# Reading the interface of a minibinder for ribosomal protein bS20

The starting design is a helical minibinder of 94 residues that lies against the helices of bS20, a protein of the small ribosomal subunit, here from Bacillota.

Target: MANIKSALKRIDITKKQTLKNKSRKSEIKTYIKKFDLALAEKNLETANELLRTIDKRLKQATEHSVFHKNAASRKVSKLSKKLHDASTQA

Starting design: SKLIDLLRALIEEGQRLAALSYSQVKDDDETDEAYDGFDDKVDDAIEEFIADPSARKSDEAVRLLDRLIDVHAAANAQYGRIDEADRRARRANQ

In silico complex, binder last:
């Protein structure tokens, strides 16, 4: 465990990142909620447009070290599978 | 204090997530939600620390948050290993 001065310095750096991240995470979660609703309504065109927006926003978040890249990639993969499964249902 | 208790609870939660092996994963969705929820809780704890001017003056709160930052990184690294193991297993079935 680092000393107090070093810990405070790291916390101050993390604080800046956290403040930036929270708004972006809330927006992404809102888009994911809309995507799930579009699938429930069988509106596959809207769901696909939302997935493209979600993918773009998650990529932007990882480029700025705002969001862990593995978590972002896995989220997009799962949403893509949901869309694919909905598309193949008769 | 409430912040100290929260930080200790989150460190324990993160340590469990950092120790979770792929062989212990029974439900992909529950596992994904556990890591995602932990990530959100860590961000909320940092905001709570920032919002409390006395937290910076508490050596214990500072040490616990610094520890939580390390534990969060360890949990994220383990999530990456679980994801990689899952992808490898899926390729082996093709």
């Amino acid at each position: 465990m680092a000393n107090i001065k070093s810990a405070l310095k790291r916390i101050d750096i993390t604080k800046k990142q956290t403040l930036k991240n929270k708004s972006r995470k809330s927006e992404i979660k809102t888009y994911i909620k809309k995507f799930d609703l579009a699938l429930a309504e069988k509106n596959l065109e809207t769901a696909n447009e939302l997935l493209r927006t979600i993918d773009k926003r998650l990529k932007q978040a990882t480029e700025h070290s705002v969001f862990h890249k593995n978590a972002a990639s896995r989220k997009v993969s799962k949403l893509s599978k949901k869309l694919h499964d909905a598309s193949t249902q008769a | 204090s409430k912040l100290i208790d929260l930080l200790r609870a989150l460190i324990e939660e993160g340590q469990r997530l950092a120790a979770l092996s792929y062989s212990q994963v029974k439900d992909d969705d529950e596992t994904d939600e556990a890591y995602d929820g932990f990530d959100d809780k860590v961000d909320d704890a940092i905001e709570e620390f920032i919002a409390d001017p006395s937290a910076r003056k508490s050596d214990e709160a500072v040490r616990l948050l610094d520890r939580l930052i390390d534990v969060h990184a360890a949990a994220n690294a383990q999530y990456g290993r679980i994801d990689e193991a899952d992808r490898r297993a899926r390729r082996a079935n093709q």

The binder's second helix presents a row of acidic side chains to target lysines, and its third reaches target Leu8 and Asp12. Its fourth runs from the target's nonpolar Ile4, Ala7, Leu8 and Ile11 to the target's His68 and Arg74.

All structures and outcomes here are computed predictions, untested by experiment. Each candidate is made from the best design so far, and its mutations carry forward only if it ranks higher. Residues belong to the binder unless marked as the target's.

## The two ends of the interface

The first candidate has glutamine in place of Asp32, which pairs with target Arg74 and Lys78, and methionine in place of Arg63, which rests on target Met1 and Ile4. It ranks about level with the start. Gln32 loses the salt bridges while Met63 stays on target Ile4, and new hydrogen bonds from Asn76 and Asp83 may compensate.

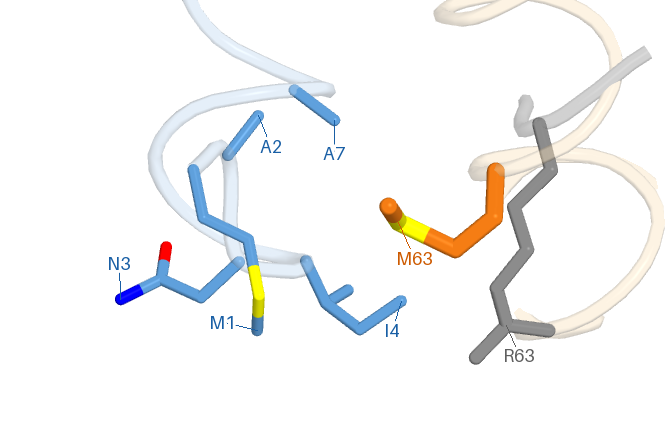
Methionine (orange) in place of Arg63 (gray), with target Met1 and Ile4 among the blue residues. Here and below, any dashes link polar atoms that lie close in one sampled model; the text goes by what most predictions agree on, which may be fewer bonds.

Next come alanine in place of Ser54, glutamate in place of Asp59 and arginine in place of Ala89. Of these, only Asp59 steadily touches the target, at its Ile4. Predicted binding is essentially unchanged. Glu59 keeps that contact, and the other two remain unengaged.

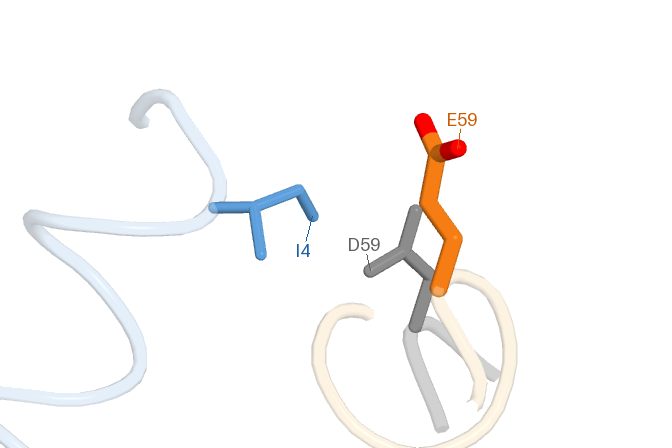
Glutamate in place of Asp59, beside target Ile4.

Tyrosine in place of Asp28, which grazes target Arg74 and Lys78, comes with tryptophan in place of Val62, which sits against target Ile4 and Leu8. This candidate is a far poorer predicted binder. It cannot be placed reliably on the target, so its contacts are unknown. The bulky indole may crowd the interface, though the tyrosine could contribute.

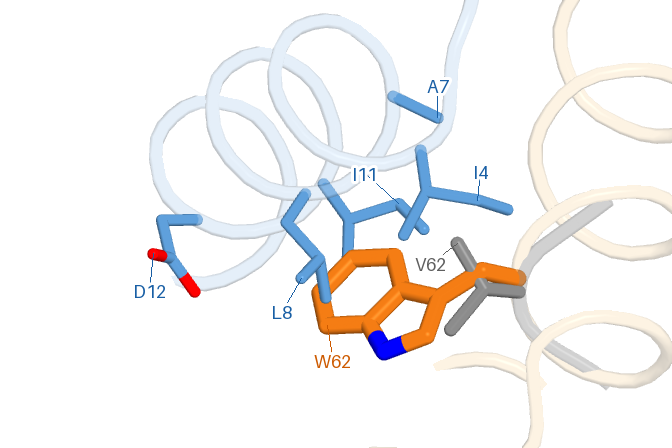
Tryptophan in place of Val62, overlaid on the earlier pose near target Ile4, Ala7, Leu8 and Ile11.

Valine in place of Arg67 alters a fourth-helix residue with no lasting target contact. The ranking holds about steady. Valine finds no partner either, and although some salt bridges rearrange elsewhere, the position seems to matter little.

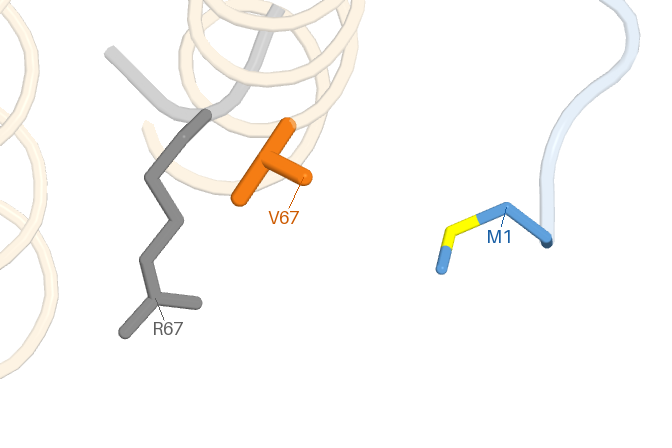
Valine in place of Arg67, with target Met1.

Glutamate in place of Asp59, on target Ile4, is now paired with histidine in place of Tyr79, which lies against target Ala71 and Arg74. Expected binding is much the same. Glu59 keeps its contact and His79 meets target His68, apparently an even trade.

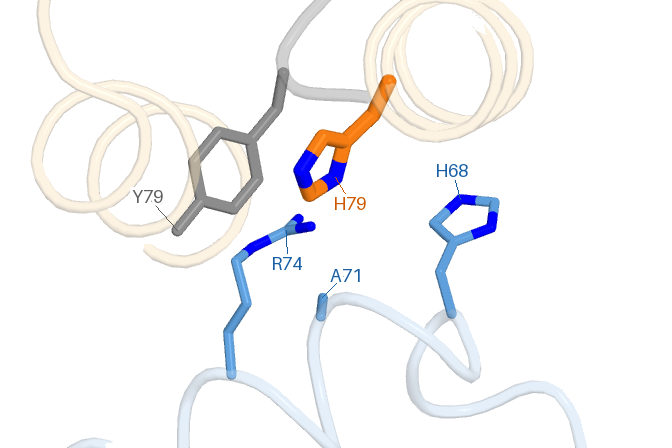
Histidine in place of Tyr79, near target His68, Ala71 and Arg74.

Another candidate has leucine in place of Ile50, which touches target Lys15, and glutamate in place of Asp83, which pairs with target Arg74. It ranks alongside the start. Both contacts survive, as these similar side chains would suggest, and Glu83 adds a hydrogen bond to the backbone of target Ala71.

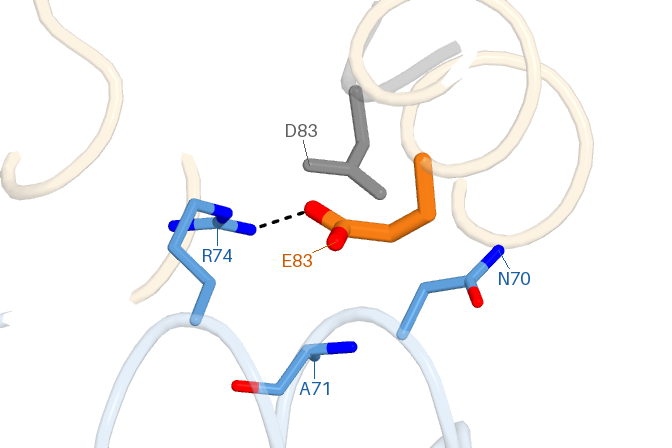
Glutamate in place of Asp83, near target Asn70, Ala71 and Arg74.

## The acidic second helix and its neighbours

Glutamate in place of Asp36 lengthens a side chain that forms a salt bridge with target Lys75. The candidate is a better predicted binder and becomes the best design so far. Glu36 keeps the bridge and also reaches Phe67 in a target loop. The extra methylene probably lets one residue serve both a charged and a nonpolar partner.

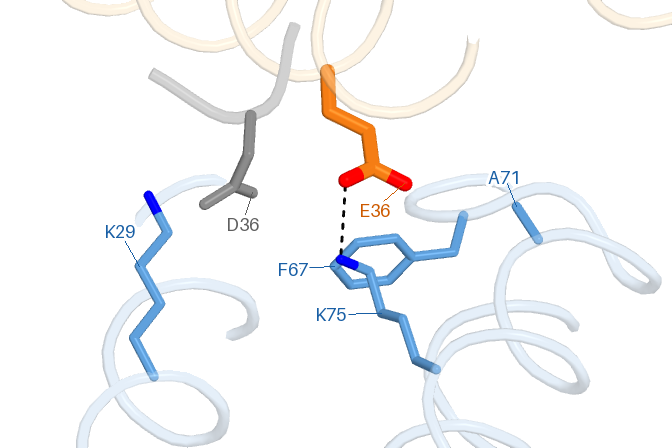
Glutamate in place of Asp36, near target Phe67 and Lys75.

On the third helix, lysine goes in place of Arg56, which leans on target Leu8 and pairs with target Asp12. The ranking scarcely moves. Lys56 loses the salt bridge and only brushes the leucine, suggesting that this pairing is dispensable.

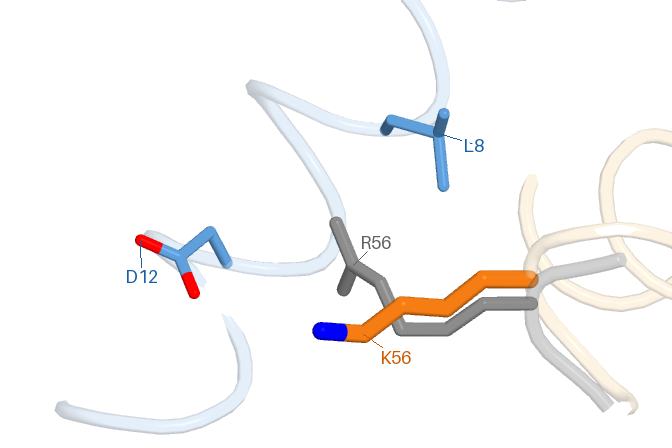
Lysine in place of Arg56, near target Leu8 and Asp12.

Glutamate in place of Asp28, which now rests on target Arg74, is joined by tryptophan in place of Asp39, a salt-bridge partner of target Lys25. The result is expected to be a weaker binder. Glu28 gains a bridge to target Arg74, while Trp39 leaves the lysine for target His68. A large ring may suit this polar site poorly, but the two effects cannot be separated.

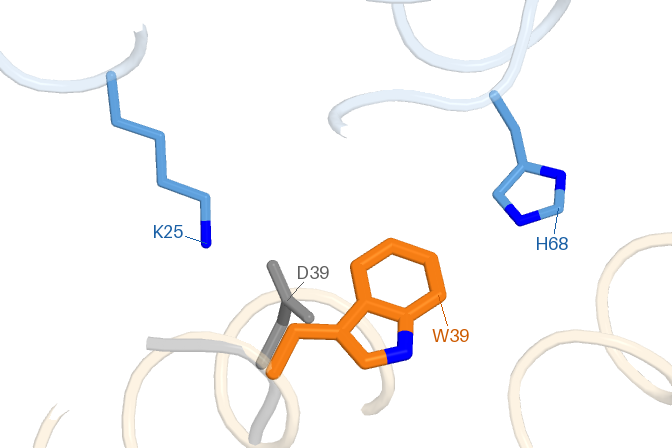
Tryptophan in place of Asp39, with target Lys25 and His68.

The next candidate has threonine in place of Asp28, tyrosine in place of Asp44 and leucine in place of Tyr79. The old residues currently meet target Arg74, Lys22 and His68, respectively. It ranks lower. Thr28 hardly reaches its partner, the other two lose theirs, and Glu36 slips off target Phe67. Any of these losses, including the Asp44 salt bridge, could be responsible.

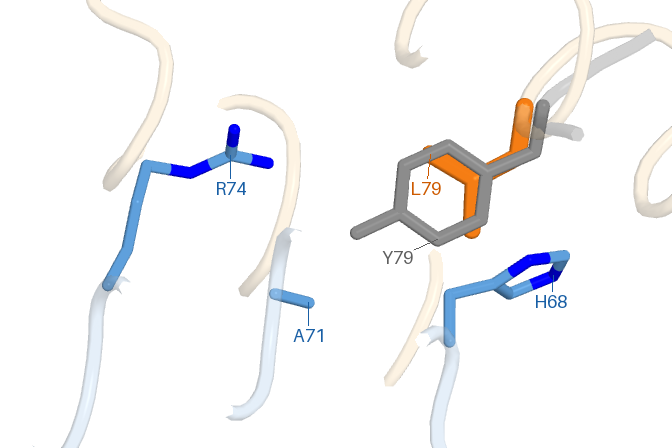
Leucine in place of Tyr79, with target His68, Ala71 and Arg74.

Leucine in place of Glu47, which touches target Leu19 and pairs with target Lys22, comes with glutamate in place of Arg87, which skims target Asn70. This candidate ranks higher, and both mutations are kept. Leu47 lies across target Thr18, Leu19 and Lys22, and Glu87 hydrogen-bonds to target Asn70. Leucine may suit that carbon-rich patch, and removing an arginine near a basic target may also help.

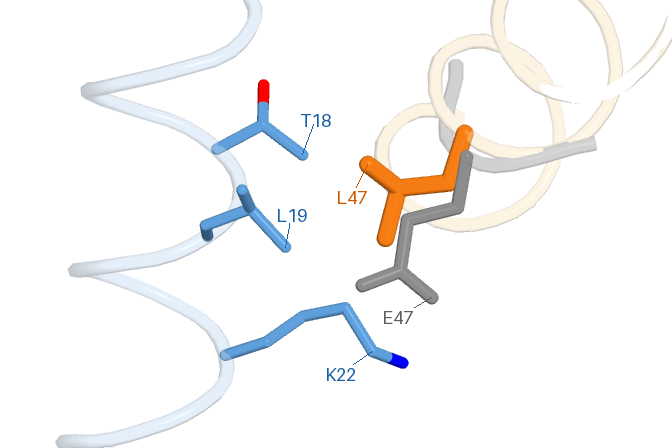
Leucine in place of Glu47, near target Thr18, Leu19 and Lys22.

## The target's amino terminus and the region around its His68

Tryptophan in place of Arg63 changes a residue that lies on target Ile4. The candidate is a comparable predicted binder. The ring also touches target Asn3, so this edge seems to accept bulk without rewarding it.

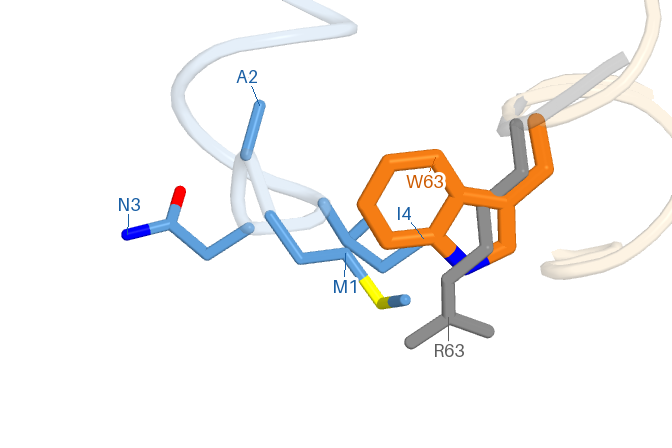
Tryptophan in place of Arg63, near target Asn3 and Ile4.

Methionine in place of Asp28, on target Arg74, is combined with histidine in place of Tyr79, on target His68. The candidate is expected to be a stronger binder, and both mutations carry forward. Each position keeps its partner, Gly80 gains a backbone hydrogen bond with target His68, and Glu33 takes over the bridge to target Lys78 from Asp29. His79 brought no gain in an earlier pairing, so the benefit may come from Met28 or from the combination in this newer setting.

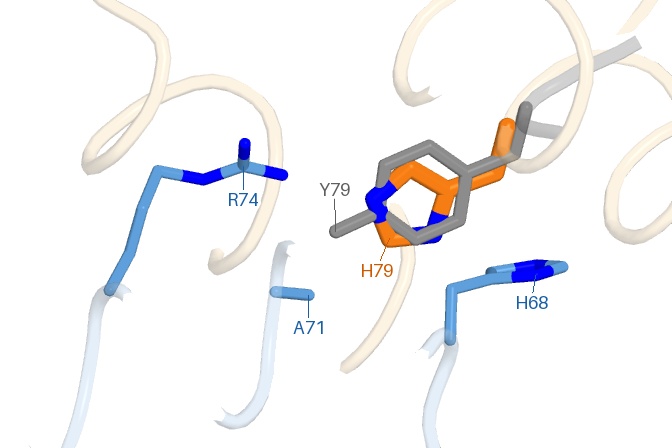
Histidine in place of Tyr79, beside target His68, Ala71 and Arg74.

## The target's lysines and its nonpolar stretch

Serine goes in place of both Asp29, which touches target Lys78, and Asp39, which pairs with target Lys25. The ranking is about the same. Ser29 makes only glancing contact, but Ser39 hydrogen-bonds to target Lys25, which may stand in for the salt bridge.

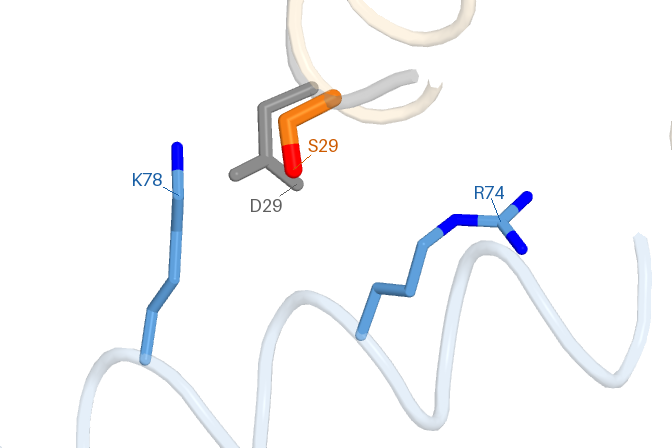
Serine in place of Asp29, with target Arg74 and Lys78.

Glycine in place of Asp39, the partner of target Lys25, accompanies lysine in place of Leu47, which covers target Thr18, Leu19 and Lys22. This is a poorer predicted binder. Gly39 all but loses its contact, and Lys47 retains only target Lys22. Reduced packing and a more positive surface facing lysines are both plausible causes.

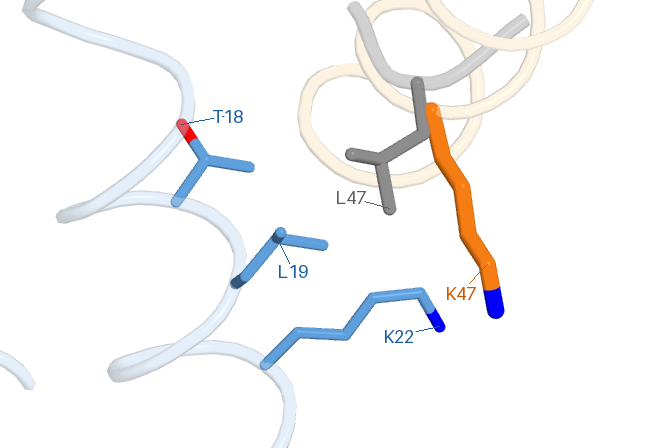
Lysine in place of Leu47, near target Thr18, Leu19 and Lys22.

Phenylalanine in place of Val62, on target Ile4 and Leu8, comes with glutamate in place of Asp83. By now Asp83 touches target His68, hydrogen-bonds to target Asn70 and Ala71, and pairs with target Arg74. The candidate ranks far lower. Phe62 adds contacts with target Ala7 and Ile11, but Phe49 and Arg56 come off target Leu8, and Glu83 loses the hydrogen bonds. Both candidates with an aromatic at position 62 fare badly, which suggests crowding. Glu83 was tolerated earlier, though it now has more to disrupt.

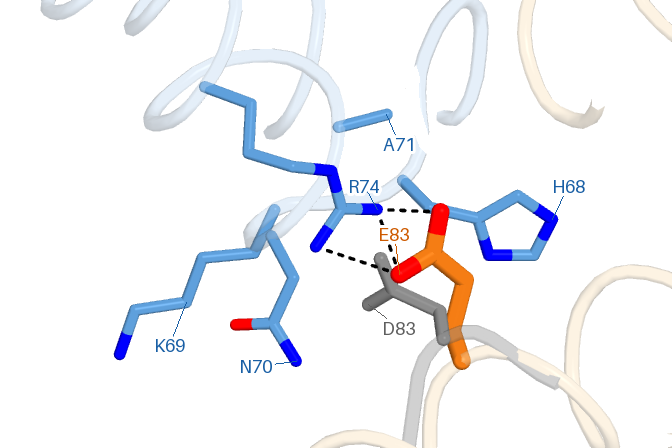
Glutamate in place of Asp83, with target His68, Asn70, Ala71 and Arg74.

Histidine in place of Glu33 alters the salt-bridge partner of target Lys78. Predicted binding stays about level. His33 has no steady target contact, so this bridge appears to contribute little, as is common for exposed charge pairs.

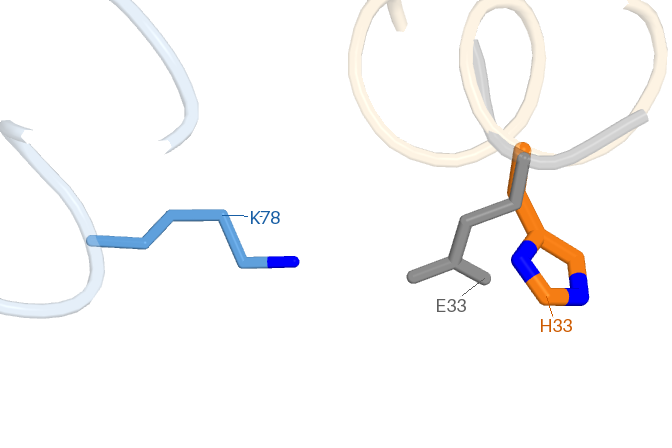
Histidine in place of Glu33, with target Lys78.

Another candidate has serine in place of Asp39, serine in place of Ile50 and glycine in place of Leu65. The old residues meet target Lys25, Lys15 and Ile11, respectively. It is a better predicted binder, and all three mutations are kept. The serines retain their partners, while Gly65 hardly touches its own. Meanwhile Ile46 gains contact with target Thr14 and Lys15, and Val62 with target Ala7. Smaller side chains may let the helices settle closer, though no single mutation can be credited.

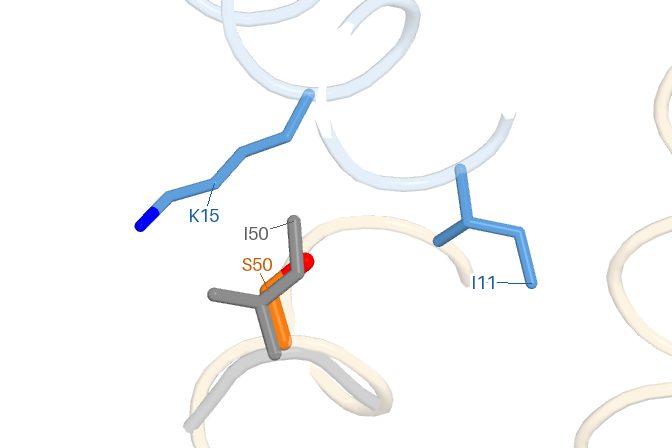
Serine in place of Ile50, near target Ile11 and Lys15.

Asparagine in place of Glu36, which engages target Phe67 and Lys75, is paired with leucine in place of Ile46, which rests on target Thr14 and Lys15. The candidate is expected to be a weaker binder. Asn36 still touches the ring but has no salt bridge, Leu46 makes only faint contact, and Asp83 loses its hydrogen bonds to the target backbone. Either the missing charge or the altered branching could explain the drop.

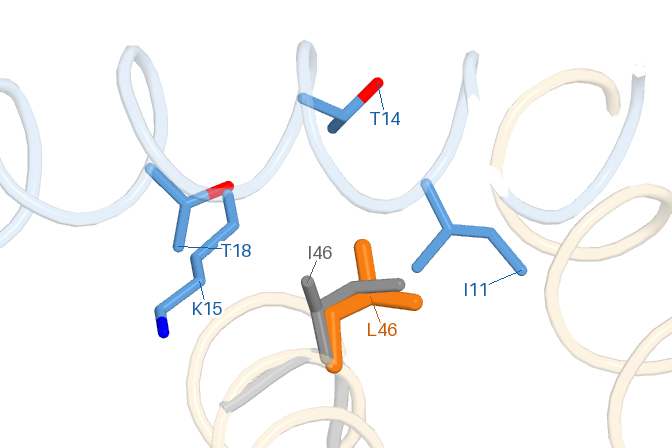
Leucine in place of Ile46, near target Thr14, Lys15 and Thr18.

## The whole interface

The best design overall carries Met28, Glu36, Ser39, Leu47, Ser50, Gly65, His79 and Glu87. It ranks far higher than the start, and its interface is predicted with confidence.

Final design: SKLIDLLRALIEEGQRLAALSYSQVKDMDETDEAYEGFSDKVDDAILEFSADPSARKSDEAVRLGDRLIDVHAAANAQHGRIDEADERARRANQ

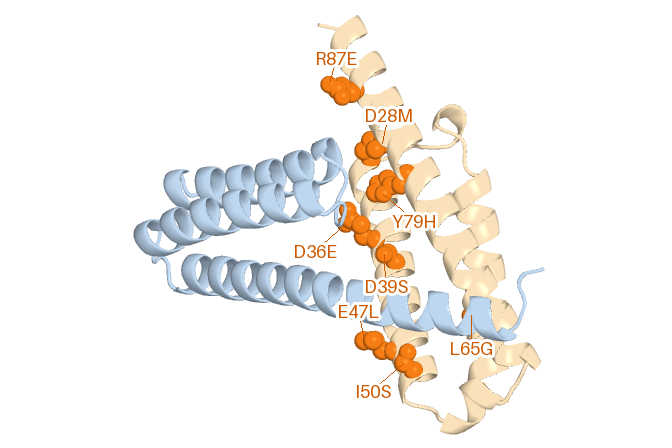
The final complex, with the target pale blue, the binder pale orange and side chains that differ from the start as orange spheres.

Against bS20, the predictions favor an acidic face interrupted by well-fitted nonpolar residues. On the second helix, Asp40, Asp43 and Asp44 meet the target's lysines, while Ile46 and Leu47 cover the stretch from target Thr14 to Lys22. Glutamate at position 36, reaching both target Phe67 and Lys75, is the only gain traced to a single mutation. On the fourth helix, the favored designs keep a compact valine at 62, aspartates at 66 and 70 against target Arg10, and polar residues at 76, 79, 83 and 87 around target His68 and Asn70. Methionine at 28 and small residues at 39, 50 and 65 are favored within their combinations.

The predictions argue most strongly against an aromatic ring at 62. They also disfavor candidates with tryptophan at 39, lysine at 47, or no acid at 36 or 44, although each of these changes comes with other mutations. Salt bridges to target Asp12 and Lys78 appear optional, and positions 59, 63 and 67 tolerate the substitutions tried. A close fit along the target's helices appears to matter more than sheer side-chain size.